# Reading a minibinder's interface with phage protein CII

The target was the phage regulatory protein CII (CP76) from Xanthomonadaceae, and the starting design was a 68-residue minibinder that laid two helices against it.

Target sequence, possibly one domain of the protein: MNIKDAAHKTVHDYPGGSVSLAPRLGMSAAILRNKVNPNNTTHHLTLAETSELLGVTDDHRILHALAAEHGYTLQRSEAPASGSLIQGMLAAAAGQGDLAHIIAEAMADGRITPNEVSAIEKACTALQHVLAHVASHAATAARQGAP

Starting design: MSPLAQRILTNAYTFQDIVKIVAKSEGGPAAEMLVKIADATVENSKKQAAKVAKAEKEEEEEMEKRNN

Predicted starting complex, target first:
Amino acid sequence: MNIKDAAHKTVHDYPGGSVSLAPRLGMSAAILRNKVNPNNTTHHLTLAETSELLGVTDDHRILHALAAEHGYTLQRSEAPASGSLIQGMLAAAAGQGDLAHIIAEAMADGRITPNEVSAIEKACTALQHVLAHVASHAATAARQGAP
Amino acid sequence: MSPLAQRILTNAYTFQDIVKIVAKSEGGPAAEMLVKIADATVENSKKQAAKVAKAEKEEEEEMEKRNN
């Protein structure tokens, strides 16, 4: 789906269509329809209007289409709240404990089987994903001028 | 050192680094407790990584004896 099709569908699929959506964007329904019409050459969404459209609809097809057009995929970052960042670090601590438990069970007889190696590898991968999420939240907090 | 042991250590050090960065920024009793947990996690992970590396080396040596 290209960006223009994504914009058109975002407006069309919104409950009540452009008539309901346009006032929330501060424009007439006719202007909104023109701005998202793929065949219109004189009307277009600005970046600011597009950002507002994403926020009002909570429909991110336009964002994903833009990323895909440039060879990127998007992963939603969790919006950080102070409690969310601490909770993320607690989840990472829990994941470290799970890994330690798996290792302790695997090493109980002093030997390590291929199945136990695989279990530890899988737990390491899962923990790496949790750590990446926490790091992303920490980076987001730092950019927002977190005190 | 074995690749698996290295992954165990890398996860622990990455967790410790993130916790210390956030604790420096946020402060407070929860952040201070998490720093202590991260430090303990690294020390435990060093021990576990060493045990895993030793066990993998011993399995490799035993397999070589059977194949020779």

Along the binder's first helix, Leu4, Ile8, Phe15, Ile18, Val19 and Val22 met a largely nonpolar, helical face of the target, while Arg7 and Asn11 supplied hydrogen bonds. The second helix ran back alongside, from Leu34 on the target's Met89 to Glu59 and Glu62, which paired with Arg111 in a target loop.

All structures and binding effects here were computed, not measured, and may be mistaken. A script chose the substitutions, building each candidate from the best design so far, the incumbent.

## 1. N11H

In the first helix, the binder's Asn11 hydrogen-bonded to the backbone of the target's Cys124 and, through its own backbone, to Gln96. It also rested against Leu127 and Leu131. The predicted verdict on N11H was a loss.

The candidate could not be placed reliably on the target. Histidine's ring may have been too bulky to reproduce the hydrogen bonding of a small amide.

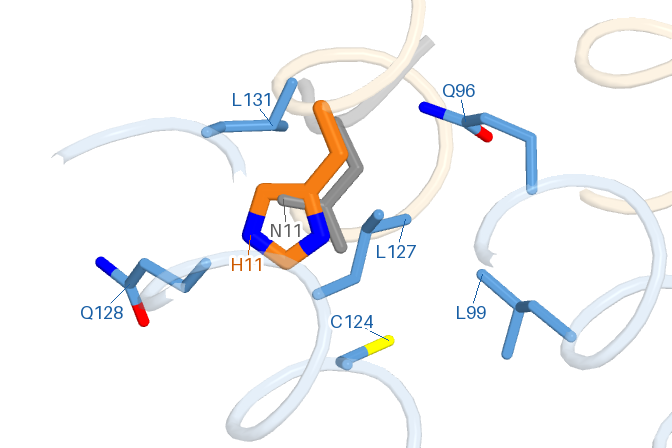
N11H near the target's Gln96, Cys124, Leu127 and Leu131, with the old side chain in gray, the new one in orange and target residues in blue. The close-ups each come from a single predicted structure, whose polar contacts are dashed; the discussion ignores those that don't recur across predictions.

## 2. R7H

One turn earlier, the binder's Arg7 lay against the target's Cys124 and hydrogen-bonded to Thr125. The computed expectation was that R7H weakened binding.

No dependable bound structure emerged. Histidine is shorter than arginine and mostly uncharged, so it plausibly could not reach the same partners.

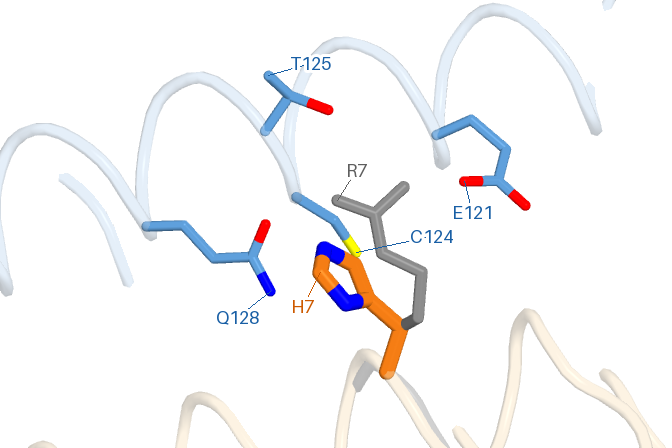
R7H overlaid on the earlier design's pose, beside the target's Glu121, Cys124, Thr125 and Gln128.

## 3. R7V

Valine next replaced the same arginine, the binder's link to the target's Cys124 and Thr125. R7V: a worse binder, by prediction.

Its placement was also uncertain. Valine's side chain cannot form hydrogen bonds, and its branching near the backbone suits helices poorly; either might have mattered.

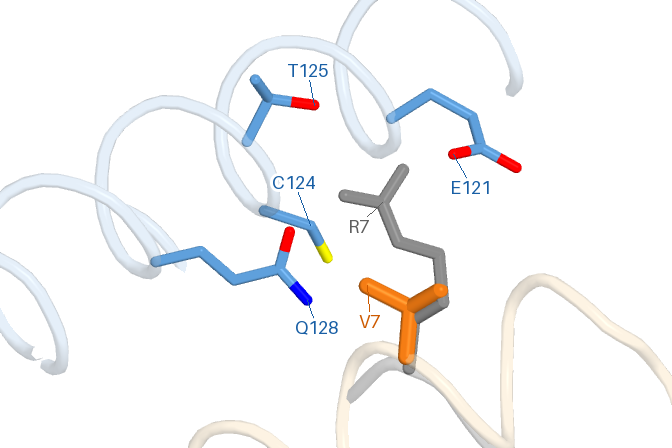
R7V superimposed on the earlier design's pose, with the target's Cys124 and Thr125.

## 4. L4I, R7A and S25E

Three first-helix positions changed together. Leu4 had nestled among the target's Val117, Ile120 and Glu121, Arg7 had met Cys124 and Thr125, and Ser25 had no consistent partner. For this binder, the combination was predicted to hinder binding.

The new contacts could not be established. Losing arginine again fitted the previous results, but no substitution could be blamed individually.

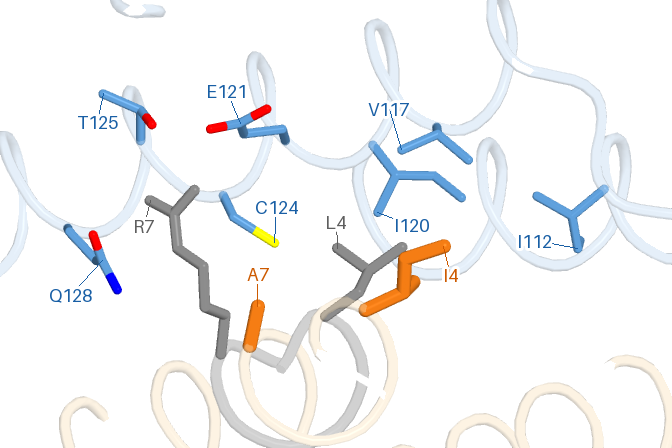
L4I and R7A beside the target's Val117, Ile120, Glu121, Cys124 and Thr125.

## 5. L34I

On the second helix, the binder's Leu34 covered a hydrophobic patch formed by the target's Ile86, Met89 and Leu90. What L34I did to predicted binding was reduce it, so the starting design remained the incumbent.

There was no trustworthy pose to explain why. Isoleucine is as large as leucine but branches closer to the backbone, suggesting that shape or helix preference counted here.

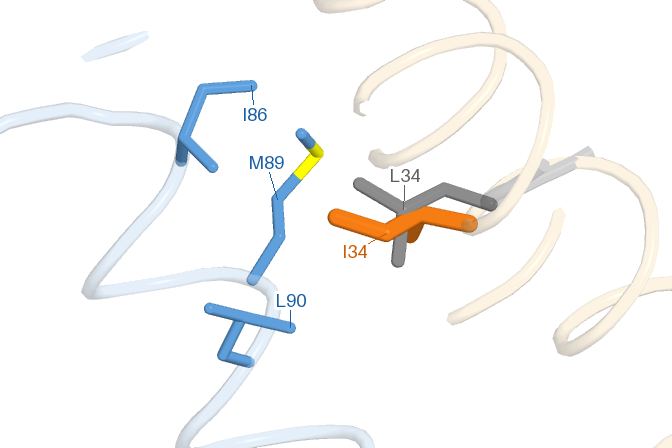
L34I with the target's Ile86, Met89 and Leu90.

## 6. E56L

Farther along the second helix, the binder's Glu56 only grazed the target's Ile112 and Val117. The computed verdict on E56L was a gain, and this candidate became the incumbent.

Leu56 settled against the target's Ile112. A charged carboxylate prefers water to such oily neighbours, so the benefit may have come from removing the charge, adding nonpolar contact, or both.

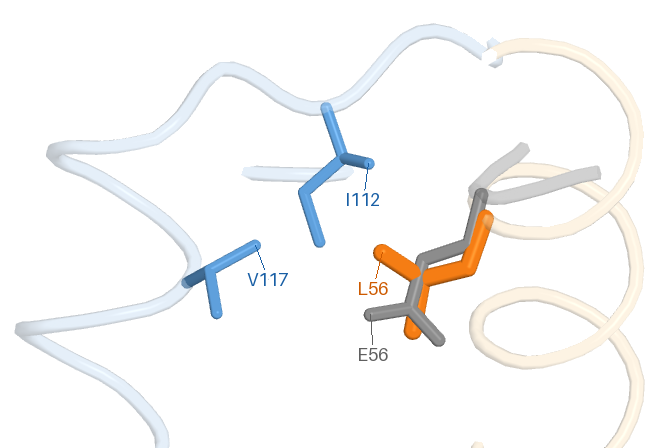
E56L next to the target's Ile112 and Val117.

## 7. I18V

In the new incumbent, Ile18 of the first helix touched the target's Met89 and Ala135. The expectation from modelling was that I18V left binding about the same, and it was not kept.

Val18 met the target's Val134 and Ala135 instead. Elsewhere, the binder's Asn11 lost its backbone hydrogen bond to Gln96, and Leu34 lost touch with Ile86 and Leu90. The contacts did not explain why those losses cost so little.

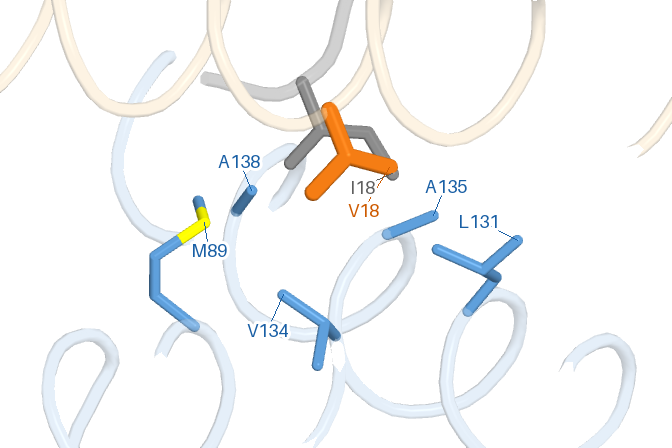
I18V among the target's Met89, Val134 and Ala135.

## 8. N11Y

Tyrosine replaced the binder's Asn11, which had hydrogen bonds with the target's Gln96 and Cys124 and leaned on Leu127 and Leu131. N11Y: a far worse binder in the prediction.

Tyr11 kept the backbone bond to Gln96, touched Cys124, Gln128 and Leu131, and hydrogen-bonded to Gln128. However, the bond to Cys124's backbone vanished, as did those from the binder's Arg7 to Gln128 and the backbone of Glu121. The large ring probably gained its contacts by disrupting a better polar network.

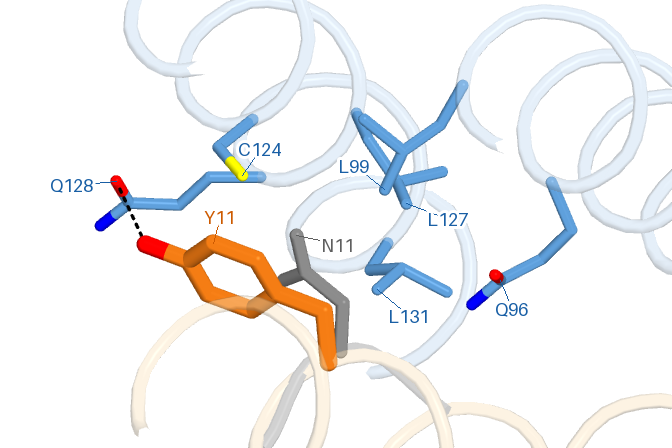
N11Y with the target's Gln96, Cys124, Gln128 and Leu131.

## 9. I18Y

This substitution put an aromatic ring where the binder's Ile18 met the target's Met89 and Ala135. For this binder, I18Y was computed to hinder binding.

Tyr18 touched only the target's Val134, giving up both earlier partners. A rigid ring with a polar tip seemingly fitted this patch less well than an aliphatic side chain.

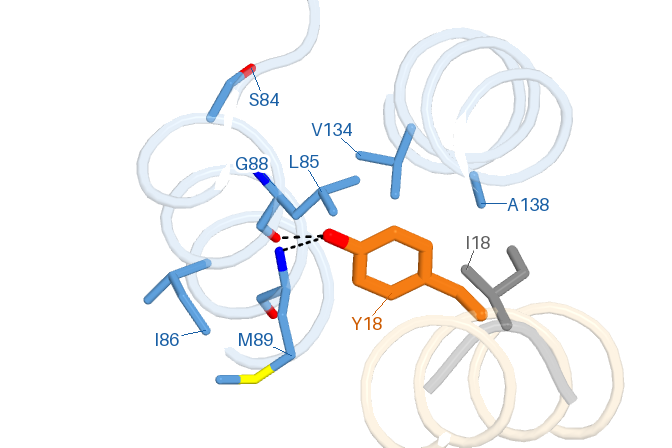
I18Y near the target's Leu85, Met89, Val134 and Ala138.

## 10. I8L

The incumbent's Ile8, in the first helix, pressed against the target's Ile103 and Ile120. Relative to that design, I8L reduced predicted binding sharply.

The candidate had no well-defined position on the target, leaving the cause unclear. Isoleucine's particular branching may have matched this surface, a reminder that chemically conservative swaps can still change fit.

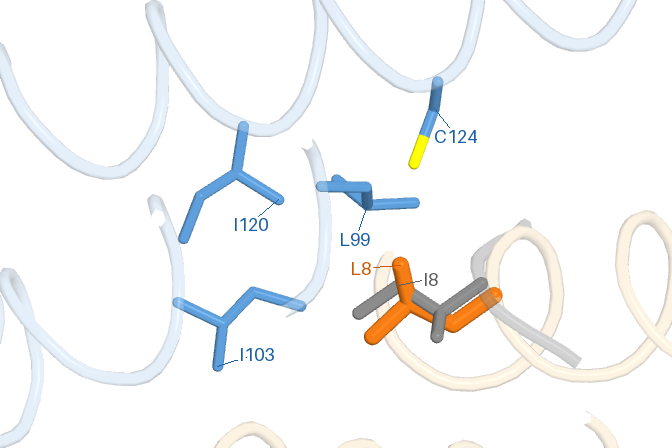
I8L beside the target's Leu99, Ile103, Ile120 and Cys124.

## 11. R7P, N11T and V52K

The binder's Arg7 and Asn11 together hydrogen-bonded to the target's Gln96, Glu121, Cys124, Thr125 and Gln128, while Val52 on the second helix touched Met107. The predicted verdict on replacing all three was a heavy loss.

No reliable complex resulted, and each substitution was suspect. Proline disrupts helices, threonine lacks asparagine's amide, and lysine would bring charge to a nonpolar contact.

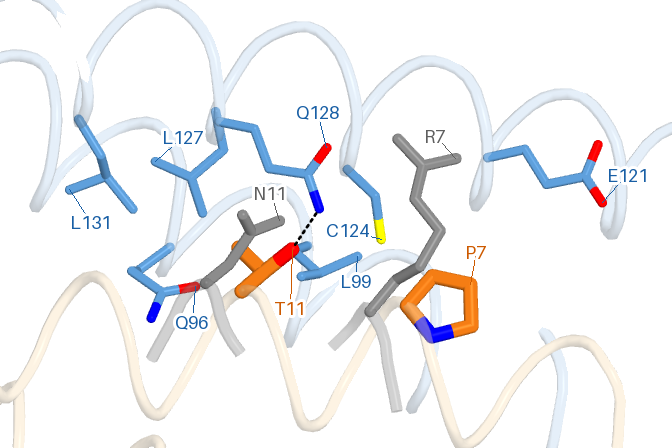
N11T and R7P with the target's Gln96, Glu121, Cys124 and Gln128.

## 12. I8L, L34I and E59R

The binder's Ile8 had rested on the target's Ile103 and Ile120, and Leu34 on Ile86, Met89 and Leu90, while Glu59 formed a salt bridge with Arg111. The forecast was that these substitutions greatly weakened binding.

Leu8 kept Ile103 but exchanged Ile120 for Leu99, Ile34 retained the same partners, and Arg59 touched the target's Pro114 with the salt bridge gone. I8L and L34I had each fared poorly alone, so the charge reversal could not be judged separately.

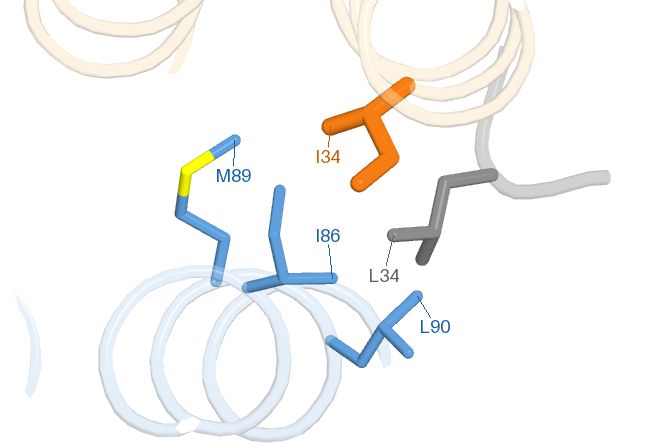
L34I against the target's Ile86, Met89 and Leu90.

## 13. I18L

Leucine took its turn in place of the binder's Ile18, which contacted the target's Met89 and Ala135. I18L: a better predicted binder. It joined E56L in the incumbent.

Leu18 kept both partners and added the target's Leu131, while the binder's Glu26 gained contact with Ile86. Branching farther from the backbone apparently let leucine span this patch, whereas valine and tyrosine had both let go of Met89.

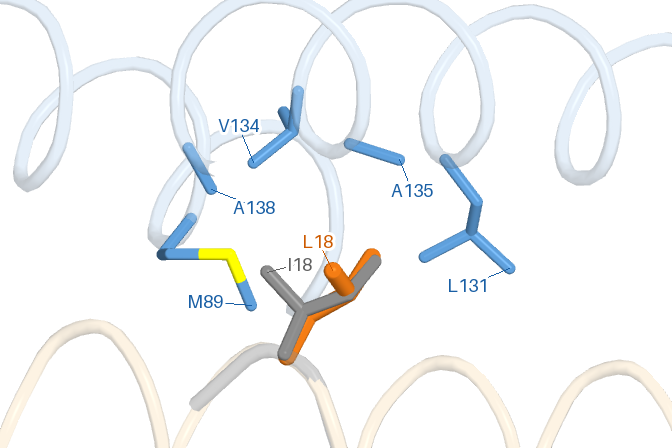
I18L among the target's Met89, Leu131, Val134 and Ala135.

## 14. V19Y, E26Y and N44M

On the first helix, Val19 touched the target's Met89, and Glu26 touched Ile86 and hydrogen-bonded to Ser82. On the second, Asn44 merely brushed Ala100. For this binder, the three substitutions were predicted to hinder binding severely.

The bound arrangement was unresolved. Two new tyrosines could have crowded this end of the interface, although their effects were inseparable from the methionine's.

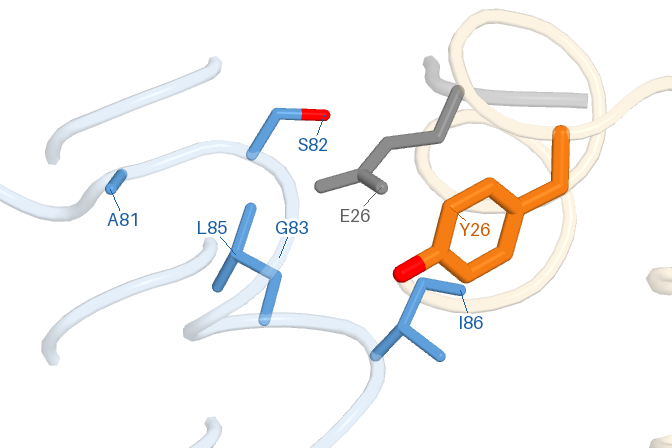
E26Y overlaid on the earlier design's pose, near the target's Ser82, Leu85 and Ile86.

## 15. R7D, V19L and E26D

By now the binder's Arg7 had a salt bridge to the target's Glu121 alongside its hydrogen bonds. Val19 met Met89, and Glu26 met Ser82 and Ile86. What this trio did to modelled binding was reduce it steeply.

No convincing pose was found. A short, negative aspartate would lose arginine's reach and might repel Glu121, though the other substitutions may have contributed.

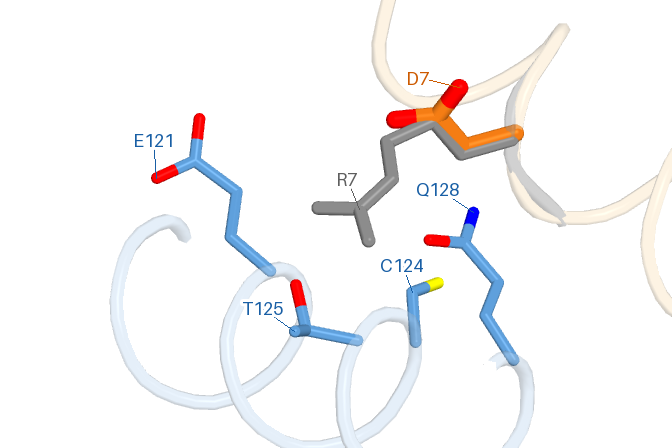
R7D beside the target's Glu121, Cys124, Thr125 and Gln128.

## 16. L56V

This candidate shortened the binder's Leu56, which lay against the target's Ile112. The predicted verdict on L56V was roughly neutral, and the incumbent kept leucine.

Val56 scarcely reached Ile112. That suggested the earlier gain from E56L owed more to removing glutamate than to leucine's packing.

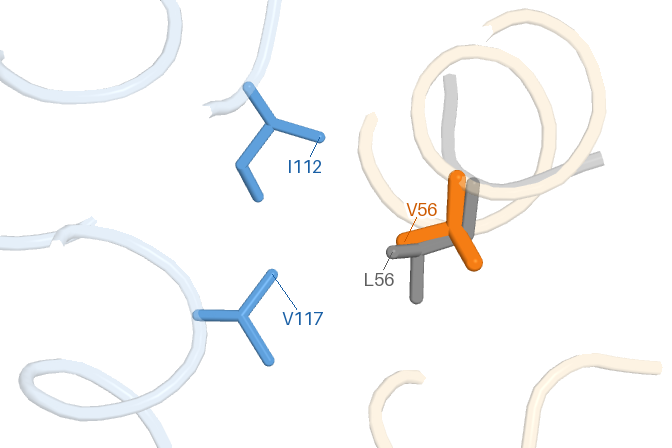
L56V next to the target's Ile112 and Val117.

## 17. L4N, R7L and E26T

At one end of the first helix, Leu4 contacted the target's Val117, Ile120 and Glu121, and Arg7 bonded to Glu121, Thr125 and Gln128. At the other, Glu26 met Ser82 and Ile86. The three substitutions were expected to weaken binding greatly.

Where this candidate sat was uncertain. It put a polar group at a mostly oily contact and an oily group at a polar one, a plausible mismatch, but no single cause was isolated.

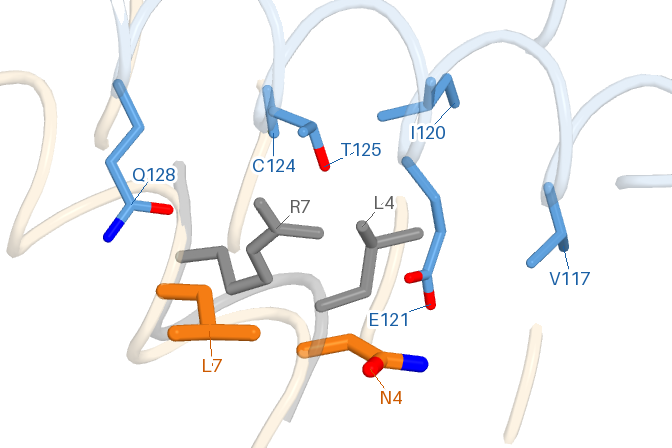
R7L and L4N superimposed on the earlier design's pose, with the target's Val117, Ile120, Glu121 and Thr125.

## 18. V19A, L56V and E59L

The binder's Val19 touched the target's Met89, Leu56 touched Ile112, and Glu59 paired with Arg111. V19A, L56V and E59L together: a far better binder by prediction, and the new incumbent.

Leu59 gave up the salt bridge and lay against the target's Ile112 and Pro114. Ala19 only skimmed Met89, as Val56 did Ile112 and Val117. Elsewhere, the binder's Leu18 gained Val134, while Glu26 lost Ile86 and Leu34 lost Leu90.

Exposed salt bridges often contribute little, so covering the loop's nonpolar side may have been a good trade. Alanine could also have stabilized the first helix or let it settle closer. L56V had been about neutral alone, but neither other substitution was tested singly, so the credit stayed with the combination.

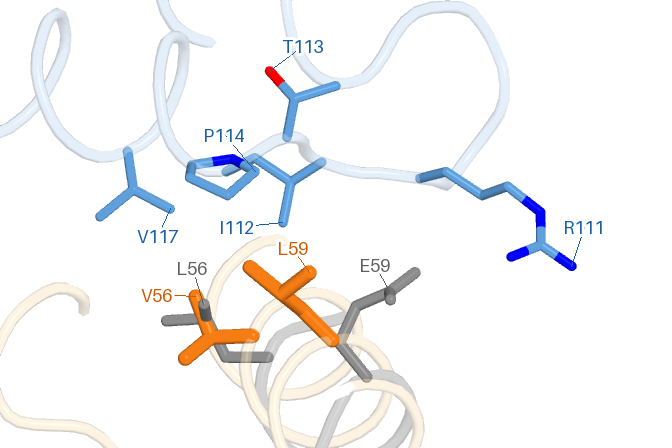
E59L and L56V beside the target's Arg111, Ile112, Pro114 and Val117.

## What this target wants from a binder

The last candidate was the best overall, with predicted binding far better than the start's. Its net substitutions were I18L, V19A, E56V and E59L.

Final design: MSPLAQRILTNAYTFQDLAKIVAKSEGGPAAEMLVKIADATVENSKKQAAKVAKAVKELEEEMEKRNN

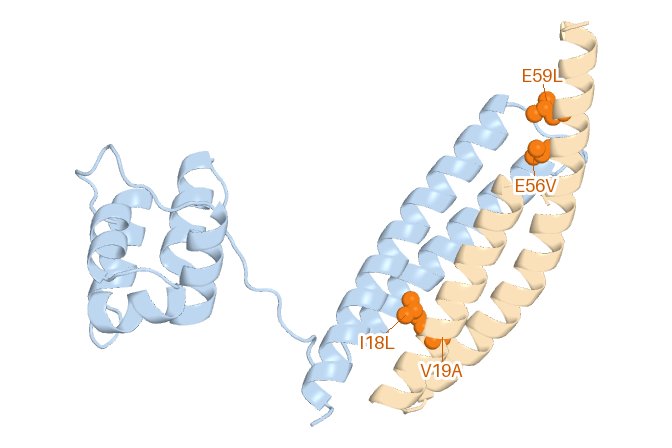
The whole final complex, with the target in pale blue, the binder in pale orange and side chains that differ from the start as orange spheres.

The predictions favored a precise polar pair on the binder's first helix. Position 7 suited a long, positive arginine reaching the target's Glu121, Thr125 and Gln128, and position 11 a compact asparagine bonding to the backbone of Cys124. Every candidate that altered either fared worse.

Around that pair, they favored hydrophobic side chains of particular shapes: isoleucine at binder position 8 against the target's Ile103, leucine at 18 across Met89, Leu131, Val134 and Ala135, and leucine at 34 on Ile86 and Met89. The binder's Leu4, Thr14, Phe15, Val22, Glu26, Thr41, Gln48, Val52 and Ala55 completed the modelled interface, though none was varied alone. Near the target's Ile112 and Pro114, nonpolar residues were preferred, with leucine or valine at 56 and, in combination with a small alanine at distant position 19, leucine at 59.

The predictions argued against tyrosine at 11 or 18, glutamate at 56 and, more tentatively, larger residues at 19, which appeared only alongside other substitutions. They also argued against treating leucine and isoleucine as interchangeable, since they favored leucine at 18 and 34 but isoleucine at 8.